Designing a minibinder for a Sulfolobaceae DUF2067 protein

How does a small protein grip a surface where oily side chains lie among charged ones? It has to shield the hydrophobic groups from water while leaving each polar group either solvated or paired. That is the problem posed by this site on a DUF2067 domain-containing protein from Sulfolobaceae.

Target sequence: MIRLITKFGSKERDEDILVVVDDIKEVFKALREIVIINESLDLHVIDYNTFLRLLKEDPFYVNVLINGEHVINAMKIDNMNEIIEEAISKAKQLVDKECREGKNGISLAYYYLISRGIFPRNRHEVKEILGKDKGDDFSFICTAVDFNVVKLLSPA

Starting binder, 94 residues: MGILDLRKDKDGNLIIELWMDEGQLEELEEIREDIEDFIKAQMGVDVDLDFEELIEAEEEDEPAVVSLRVFPDGSVRQVIRPYEKYPRLLDRRR

All the structures and binding effects described here are computed, and none is measured in a laboratory. Each mutant is compared with the working design, the best so far, and its swaps carry forward only if it ranks higher. Target residues are always labelled as such; all others belong to the binder.

What happens with F38->Y in the binder's first helix and R88->F in its tail loop?

Prediction: The mutant ranks about level with the start. Y38 keeps the phenylalanine's contacts with target F28, L31 and R32, though not target I37. F88 gives up a salt bridge to target E98 and a hydrogen bond to target Y111, settling against target L18 and Y61. Hydrophobic contact may compensate for the lost polar bonds.

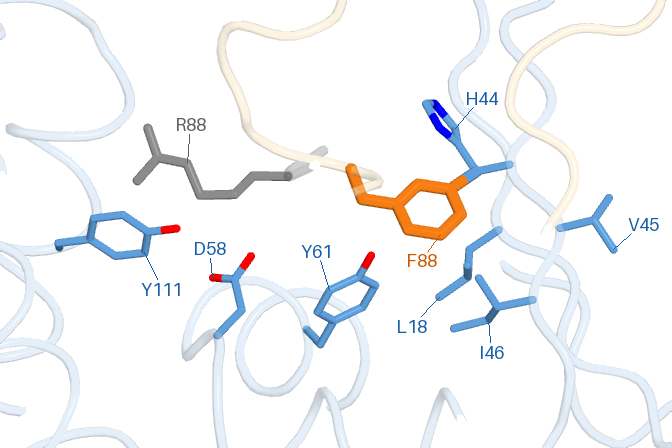
R88->F near target L18, Y61 and Y111, with the old side chain gray, the new one orange and target residues blue. Here and below, any dashes link polar atoms that lie close in one sampled model; the text counts only contacts that most of the models share.

How does the binder respond to A41->L in the helix and L90->M in the tail?

Prediction: It underperforms in silico. L41 still touches target R32, and M90 meets the same target F60, S107, Y110 and Y111 as leucine. Elsewhere, L6 loses its backbone hydrogen bond to target L43. Flexible methionine may cost more to hold still, but neither swap can be singled out.

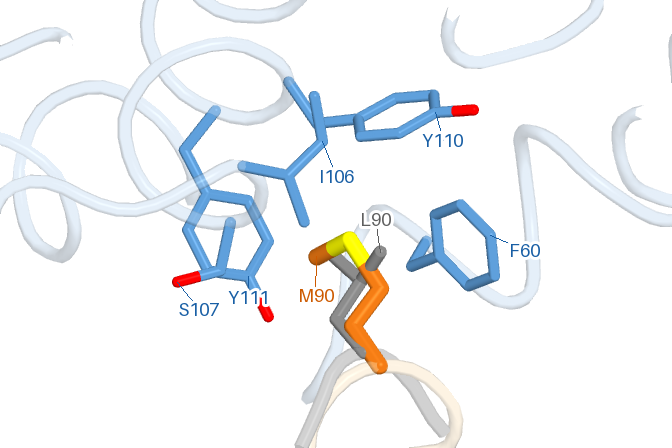
L90->M beside target F60, S107, Y110 and Y111.

What about E30->L in the helix with L89->I in the tail?

Prediction: The pair is predicted to be harmless. Leucine cannot keep the salt bridge from E30 to target K25, so that charge pair seems dispensable. I89 lies against target F8, H44, F60 and Y61 just as leucine does, suggesting that this aromatic cluster accepts either branching pattern.

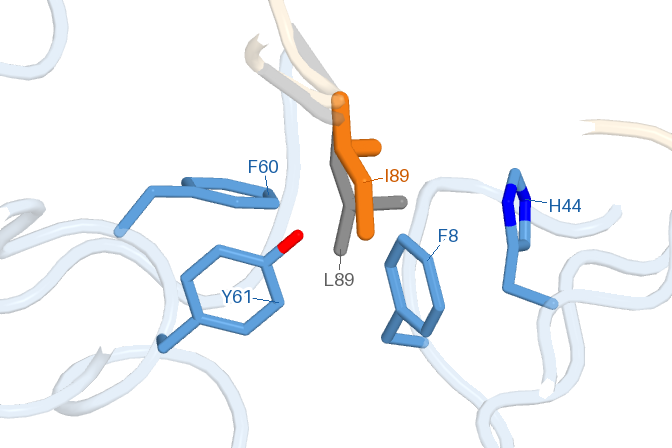
L89->I among target F8, H44, F60 and Y61.

Suppose the helix takes both E30->R and F38->I. What follows?

Prediction: Predicted affinity holds steady. R30 replaces the salt bridge with a backbone hydrogen bond to target K25 and brings two positive charges close. A new salt bridge from D34 to that lysine may offset this. I38 still covers target F28, L31 and R32, so a ring appears optional here.

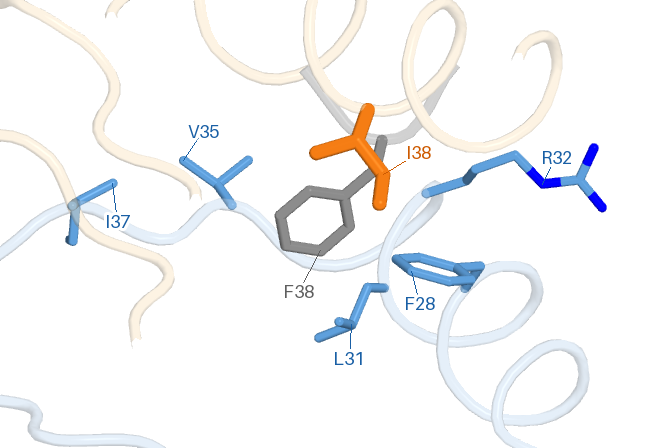
F38->I facing target F28, L31 and R32.

Where does L18->V in the second strand, together with R88->S, leave the design?

Prediction: It scores below the working design. The shorter V18 hardly reaches target F28. S88 hydrogen bonds to target D58, abandoning the arginine's partners, target E98 and Y111. Both swaps shorten a side chain, and either loss of reach could be responsible.

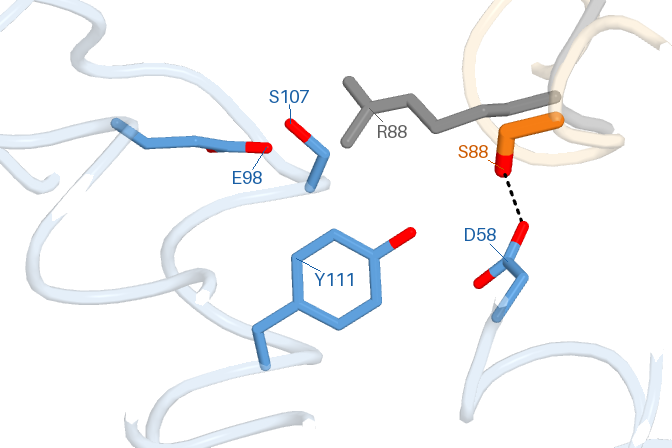
R88->S with target D58, E98 and Y111.

What comes of F38->W combined with Y86->M in the tail?

Prediction: This mutant ranks lower. Despite its size, W38 retains target F28 and L31 but loses target R32 and I37. M86 keeps target I46 and lets go of target L54. Backbone hydrogen bonds from L4 and L6 also disappear, so the bulky tryptophan may disturb the first strand, though its effect is not isolated.

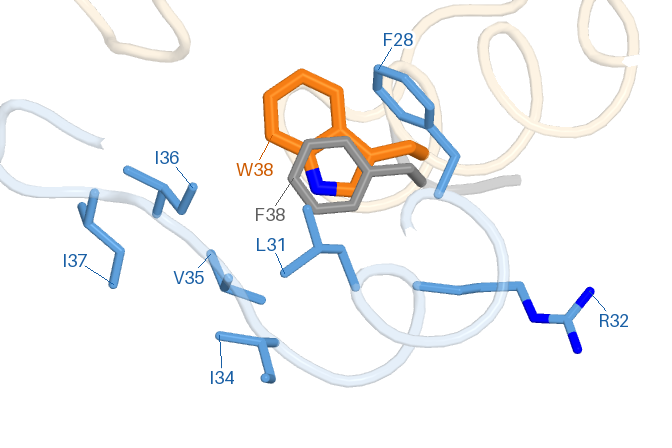
F38->W near target F28, L31, R32 and I37.

How do A41->Y and, near the tail's end, R93->K fare?

Prediction: The ranking is essentially unchanged. Y41 rests against target R32, as alanine does. R93 sits near the like charge of target R123, whereas K93 forms a salt bridge with target D16. That looks attractive, but charge pairs on a flexible tail often gain little because water competes for them.

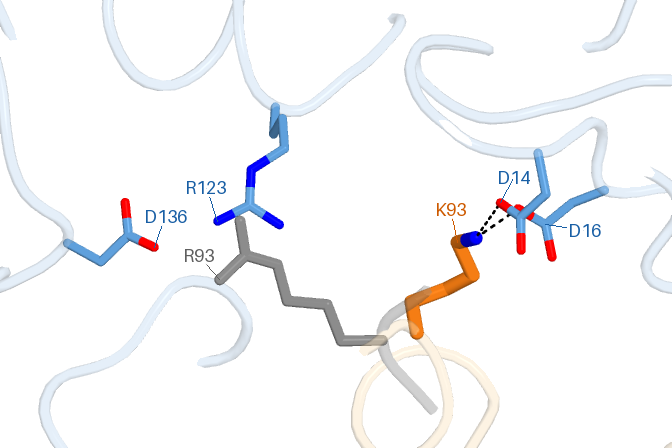
R93->K with target D14, D16 and R123.

What if two tail arginines become amides, through R88->N and R94->Q?

Prediction: Predicted affinity falls. N88 hydrogen bonds to target D58 and Y111, but loses the salt bridge to target E98 and the arginine's packing against that tyrosine. R94 only grazes target R13 and D14, and Q94 finds no lasting partner. Position 88 is thus the likelier cause, although L6 also parts from target L43.

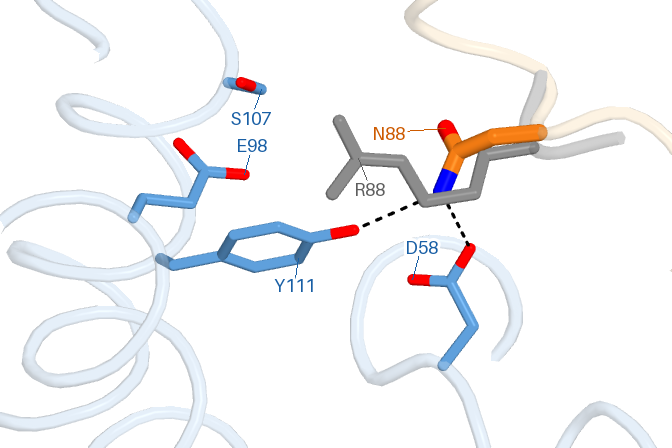
R88->N near target D58, E98 and Y111.

What does R93->K do alongside I16->V in the second strand?

Prediction: The mutant performs on a par with the working design in silico. V16 is one carbon smaller yet still reaches target F28. K93 leaves target R123 and this time makes no persistent contact, which casts doubt on its earlier salt bridge.

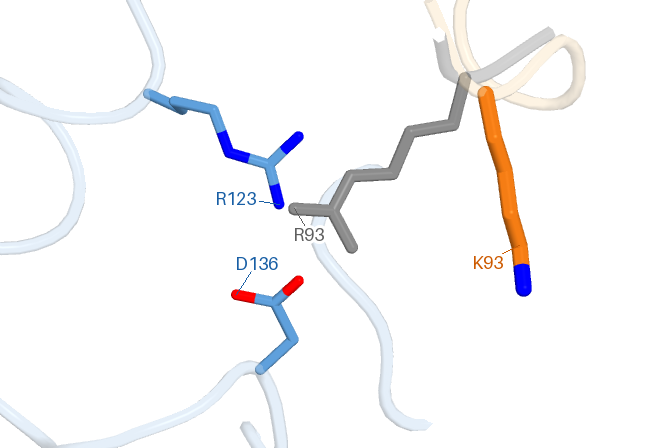
R93->K with target R123 and D136.

What is the effect of G2->T and L6->F, both in the first strand?

Prediction: The mutant outperforms the start in silico and becomes the working design. Where glycine merely brushes target I24 and V45, T2 pairs its backbone with target D47 and touches target T50. F6 keeps the leucine's contacts with target I37 and L43, and its larger ring adds target F28 and V45.

The strand also rearranges: I3 leaves target F28 and V45 for target I46, while L4 meets target I24 and V27. Either the new strand pairing or the fuller hydrophobic contact could explain the gain.

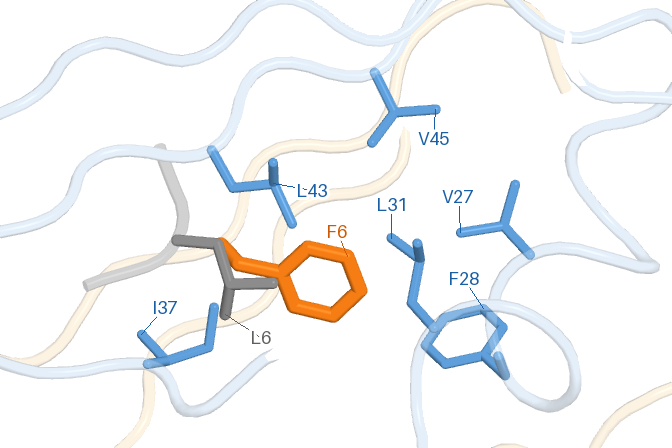
L6->F among target F28, I37, L43 and V45.

How does this design take T2->A, with Q42->E in the helix?

Prediction: Predicted affinity rises, and both swaps join the working design. A2 preserves the backbone bond to target D47 and the contact with target T50, so neither needs threonine's hydroxyl. Q42 hydrogen bonds to the backbone of target V35 and I37; E42 keeps the latter bond and nestles against that isoleucine. Elsewhere, D21 gains a salt bridge to target R53, and R88 leans on target Y111. These changes do not reveal which swap helps.

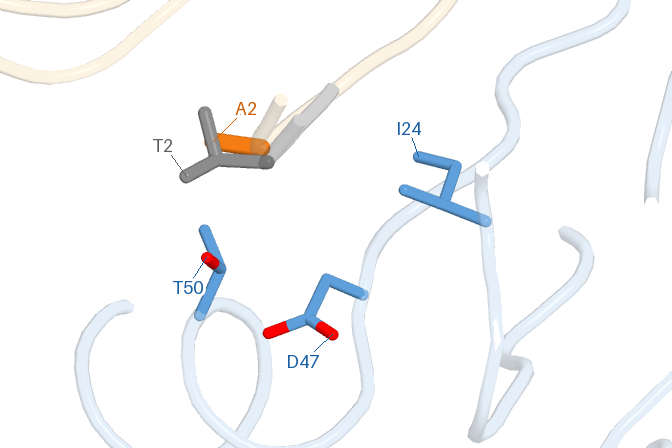
T2->A beside target I24, D47 and T50.

What results from D5->Q and F6->L in the first strand?

Prediction: Together they are predicted to be harmless, and the working design keeps D5 and F6. Q5 hydrogen bonds to target H44 as aspartate does. L6 loses target F28, L31 and V45 but holds target I37 and the backbone bond to target L43. Unless Q5 masks a loss, the ring contributes little, which points to position 2 as the source of the gain over the start.

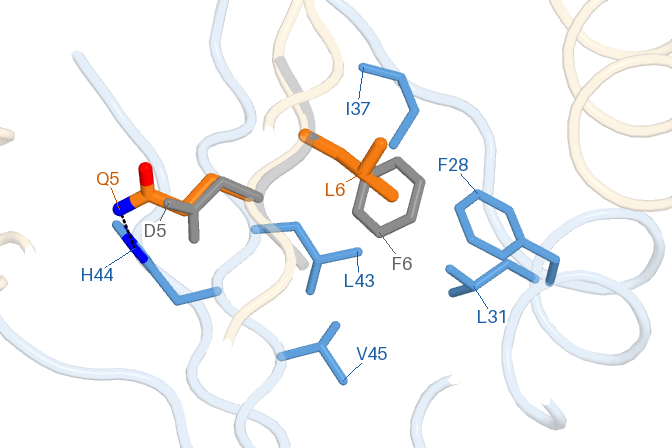
F6->L and D5->Q with target F28, I37, L43 and H44.

How does the tail do with two phenylalanines, Y86->F and L90->F?

Prediction: The mutant scores below the working design. Y86 only skims target H44 and Y61, and F86 has no stable contact. F90 keeps the leucine's neighbours and adds target I106, but hydrogen bonds to target S107 from the position 90 backbone and from D91 vanish. The ring may fit this spot less well despite touching more of it.

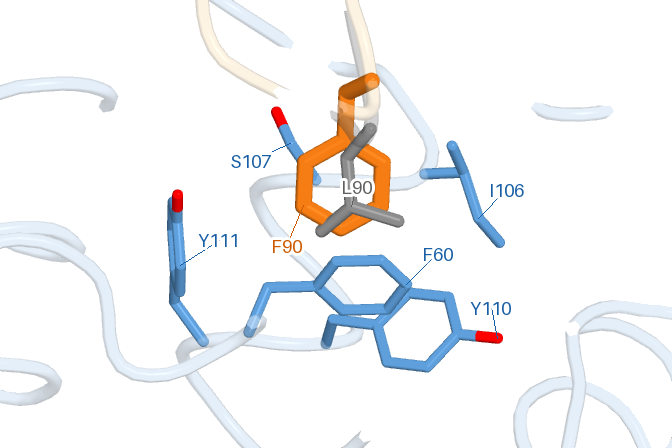
L90->F beside target F60, I106, S107, Y110 and Y111.

What about I3->M in the first strand and K10->F in the following loop?

Prediction: The combination is predicted to be harmful. M3 retains target I46 but loses target T50, as does A2. F10 lies against target E39, which lysine scarcely reaches, but a carboxylate is a poor partner for an oily ring. Losing isoleucine's strand-favoring branched shape could matter too.

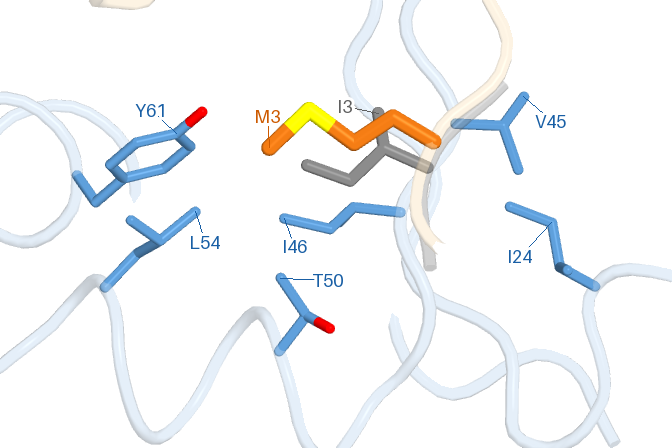
I3->M near target I46, T50 and L54.

What happens when M1->A at the chain's start accompanies F38->M?

Prediction: Predicted affinity falls sharply. A1 still touches target I24, and M38 still meets target F28, L31 and R32, but the binder shifts on the target. A1 takes over the backbone bond to target D47 from A2, and I3 moves from target I46 to target V27, F28 and L31. Slipped strand pairing is a plausible cause, whichever swap triggers it.

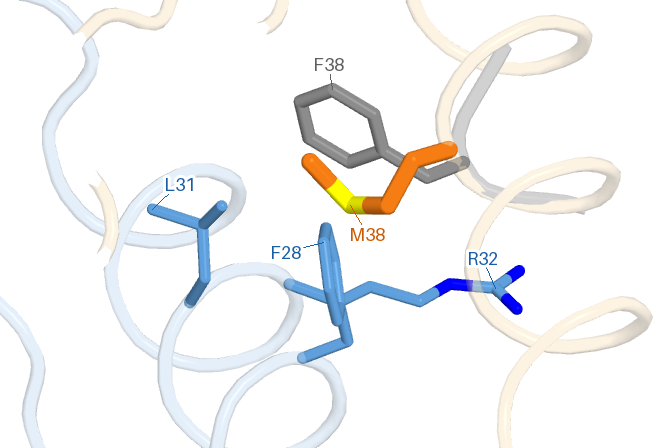
F38->M with target F28, L31 and R32, the old binder overlaid on the new pose.

How do K8->E in the first strand and I35->G in the helix play out?

Prediction: The mutant ranks far lower. E8 loses the lysine's contacts with target I37 and N38, and G35 all but loses target F28. The binder repositions, breaking the bond between A2 and target D47. Glycine removes hydrophobic bulk and tends to destabilize helices, though the charge reversal may share the blame.

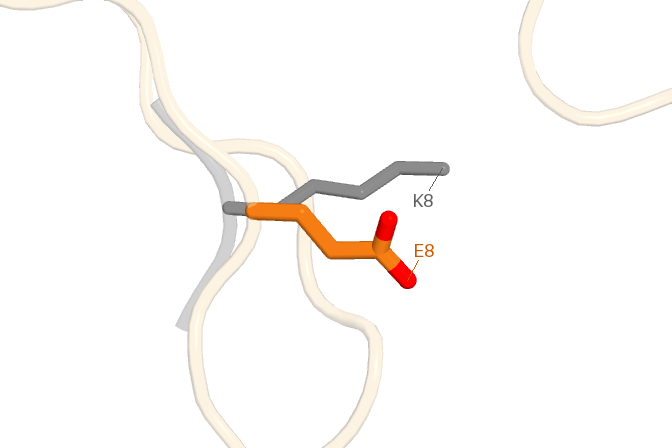
K8->E with the old binder overlaid on the new pose and no target residue near enough to draw.

What does E42->R do in combination with R88->N?

Prediction: It underperforms by a wide margin in silico. R42 touches target I36, giving up the glutamate's packing and hydrogen bond at target I37. N88 hydrogen bonds to target Y111 but loses target E98, while F6 comes away from target F28 and V45. Both the helix and the tail may be loosened.

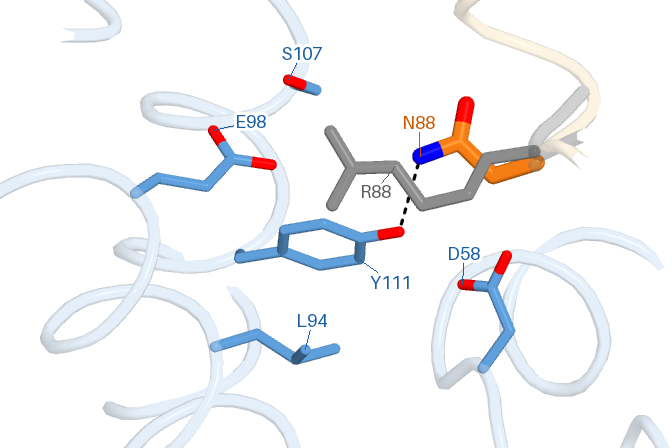
R88->N with target D58, E98, S107 and Y111.

Where do A2->G and F6->L together take the design?

Prediction: The mutant scores far below the working design. G2 loses target D47 and T50, L6 retains only target I37, and I3 returns to its starting backbone pairing with target V45. Since F6->L is tolerated alongside D5->Q, glycine is the likelier culprit. Its flexibility may let the strand slip out of alignment.

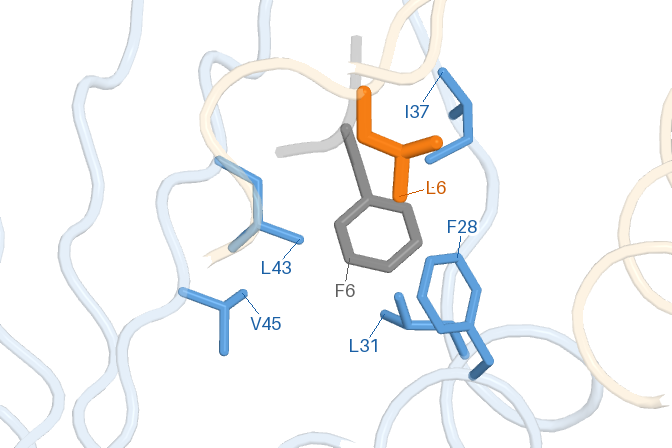
F6->L among target F28, L31, I37, L43 and V45.

The best design overall carries G2->A, L6->F and Q42->E. It ranks far higher than the start, and its interface is predicted with confidence.

Its sequence: MAILDFRKDKDGNLIIELWMDEGQLEELEEIREDIEDFIKAEMGVDVDLDFEELIEAEEEDEPAVVSLRVFPDGSVRQVIRPYEKYPRLLDRRR

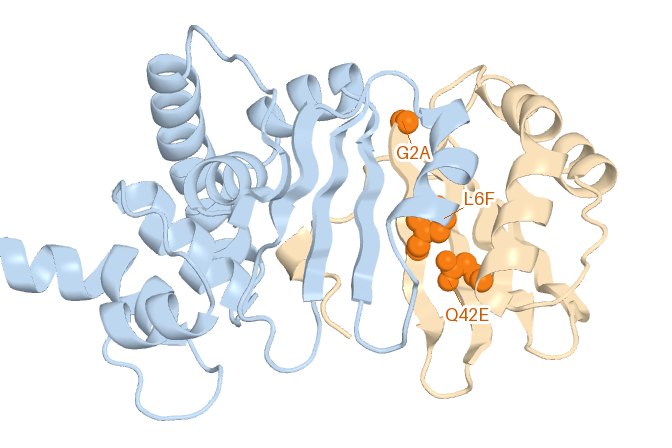
The whole complex, with the target pale blue, the binder pale orange and side chains that differ from the start as orange spheres.

What, then, does this target want? Because the swaps come in pairs, preferences at single positions are inferences. Above all, the predictions favor a first strand whose backbone pairs A2, L4 and F6 with target D47, V45 and L43. Alanine or threonine suits position 2, isoleucine position 3, and phenylalanine or leucine position 6. Around target F28, they favor hydrophobic side chains at 16, 18, 35 and 38, with phenylalanine, tyrosine or isoleucine accepted at 38, while K8 and E42 hold target I37.

In the tail, the predictions favor a large side chain such as arginine at 88, leucine or isoleucine at 89, and leucine at 90. Positions 30 and 93 appear forgiving. The changes to avoid, by these predictions, are glycine at 2 or 35, short polar residues at 88, charge reversals at 8 or 42, and anything that pulls the first strand out of alignment.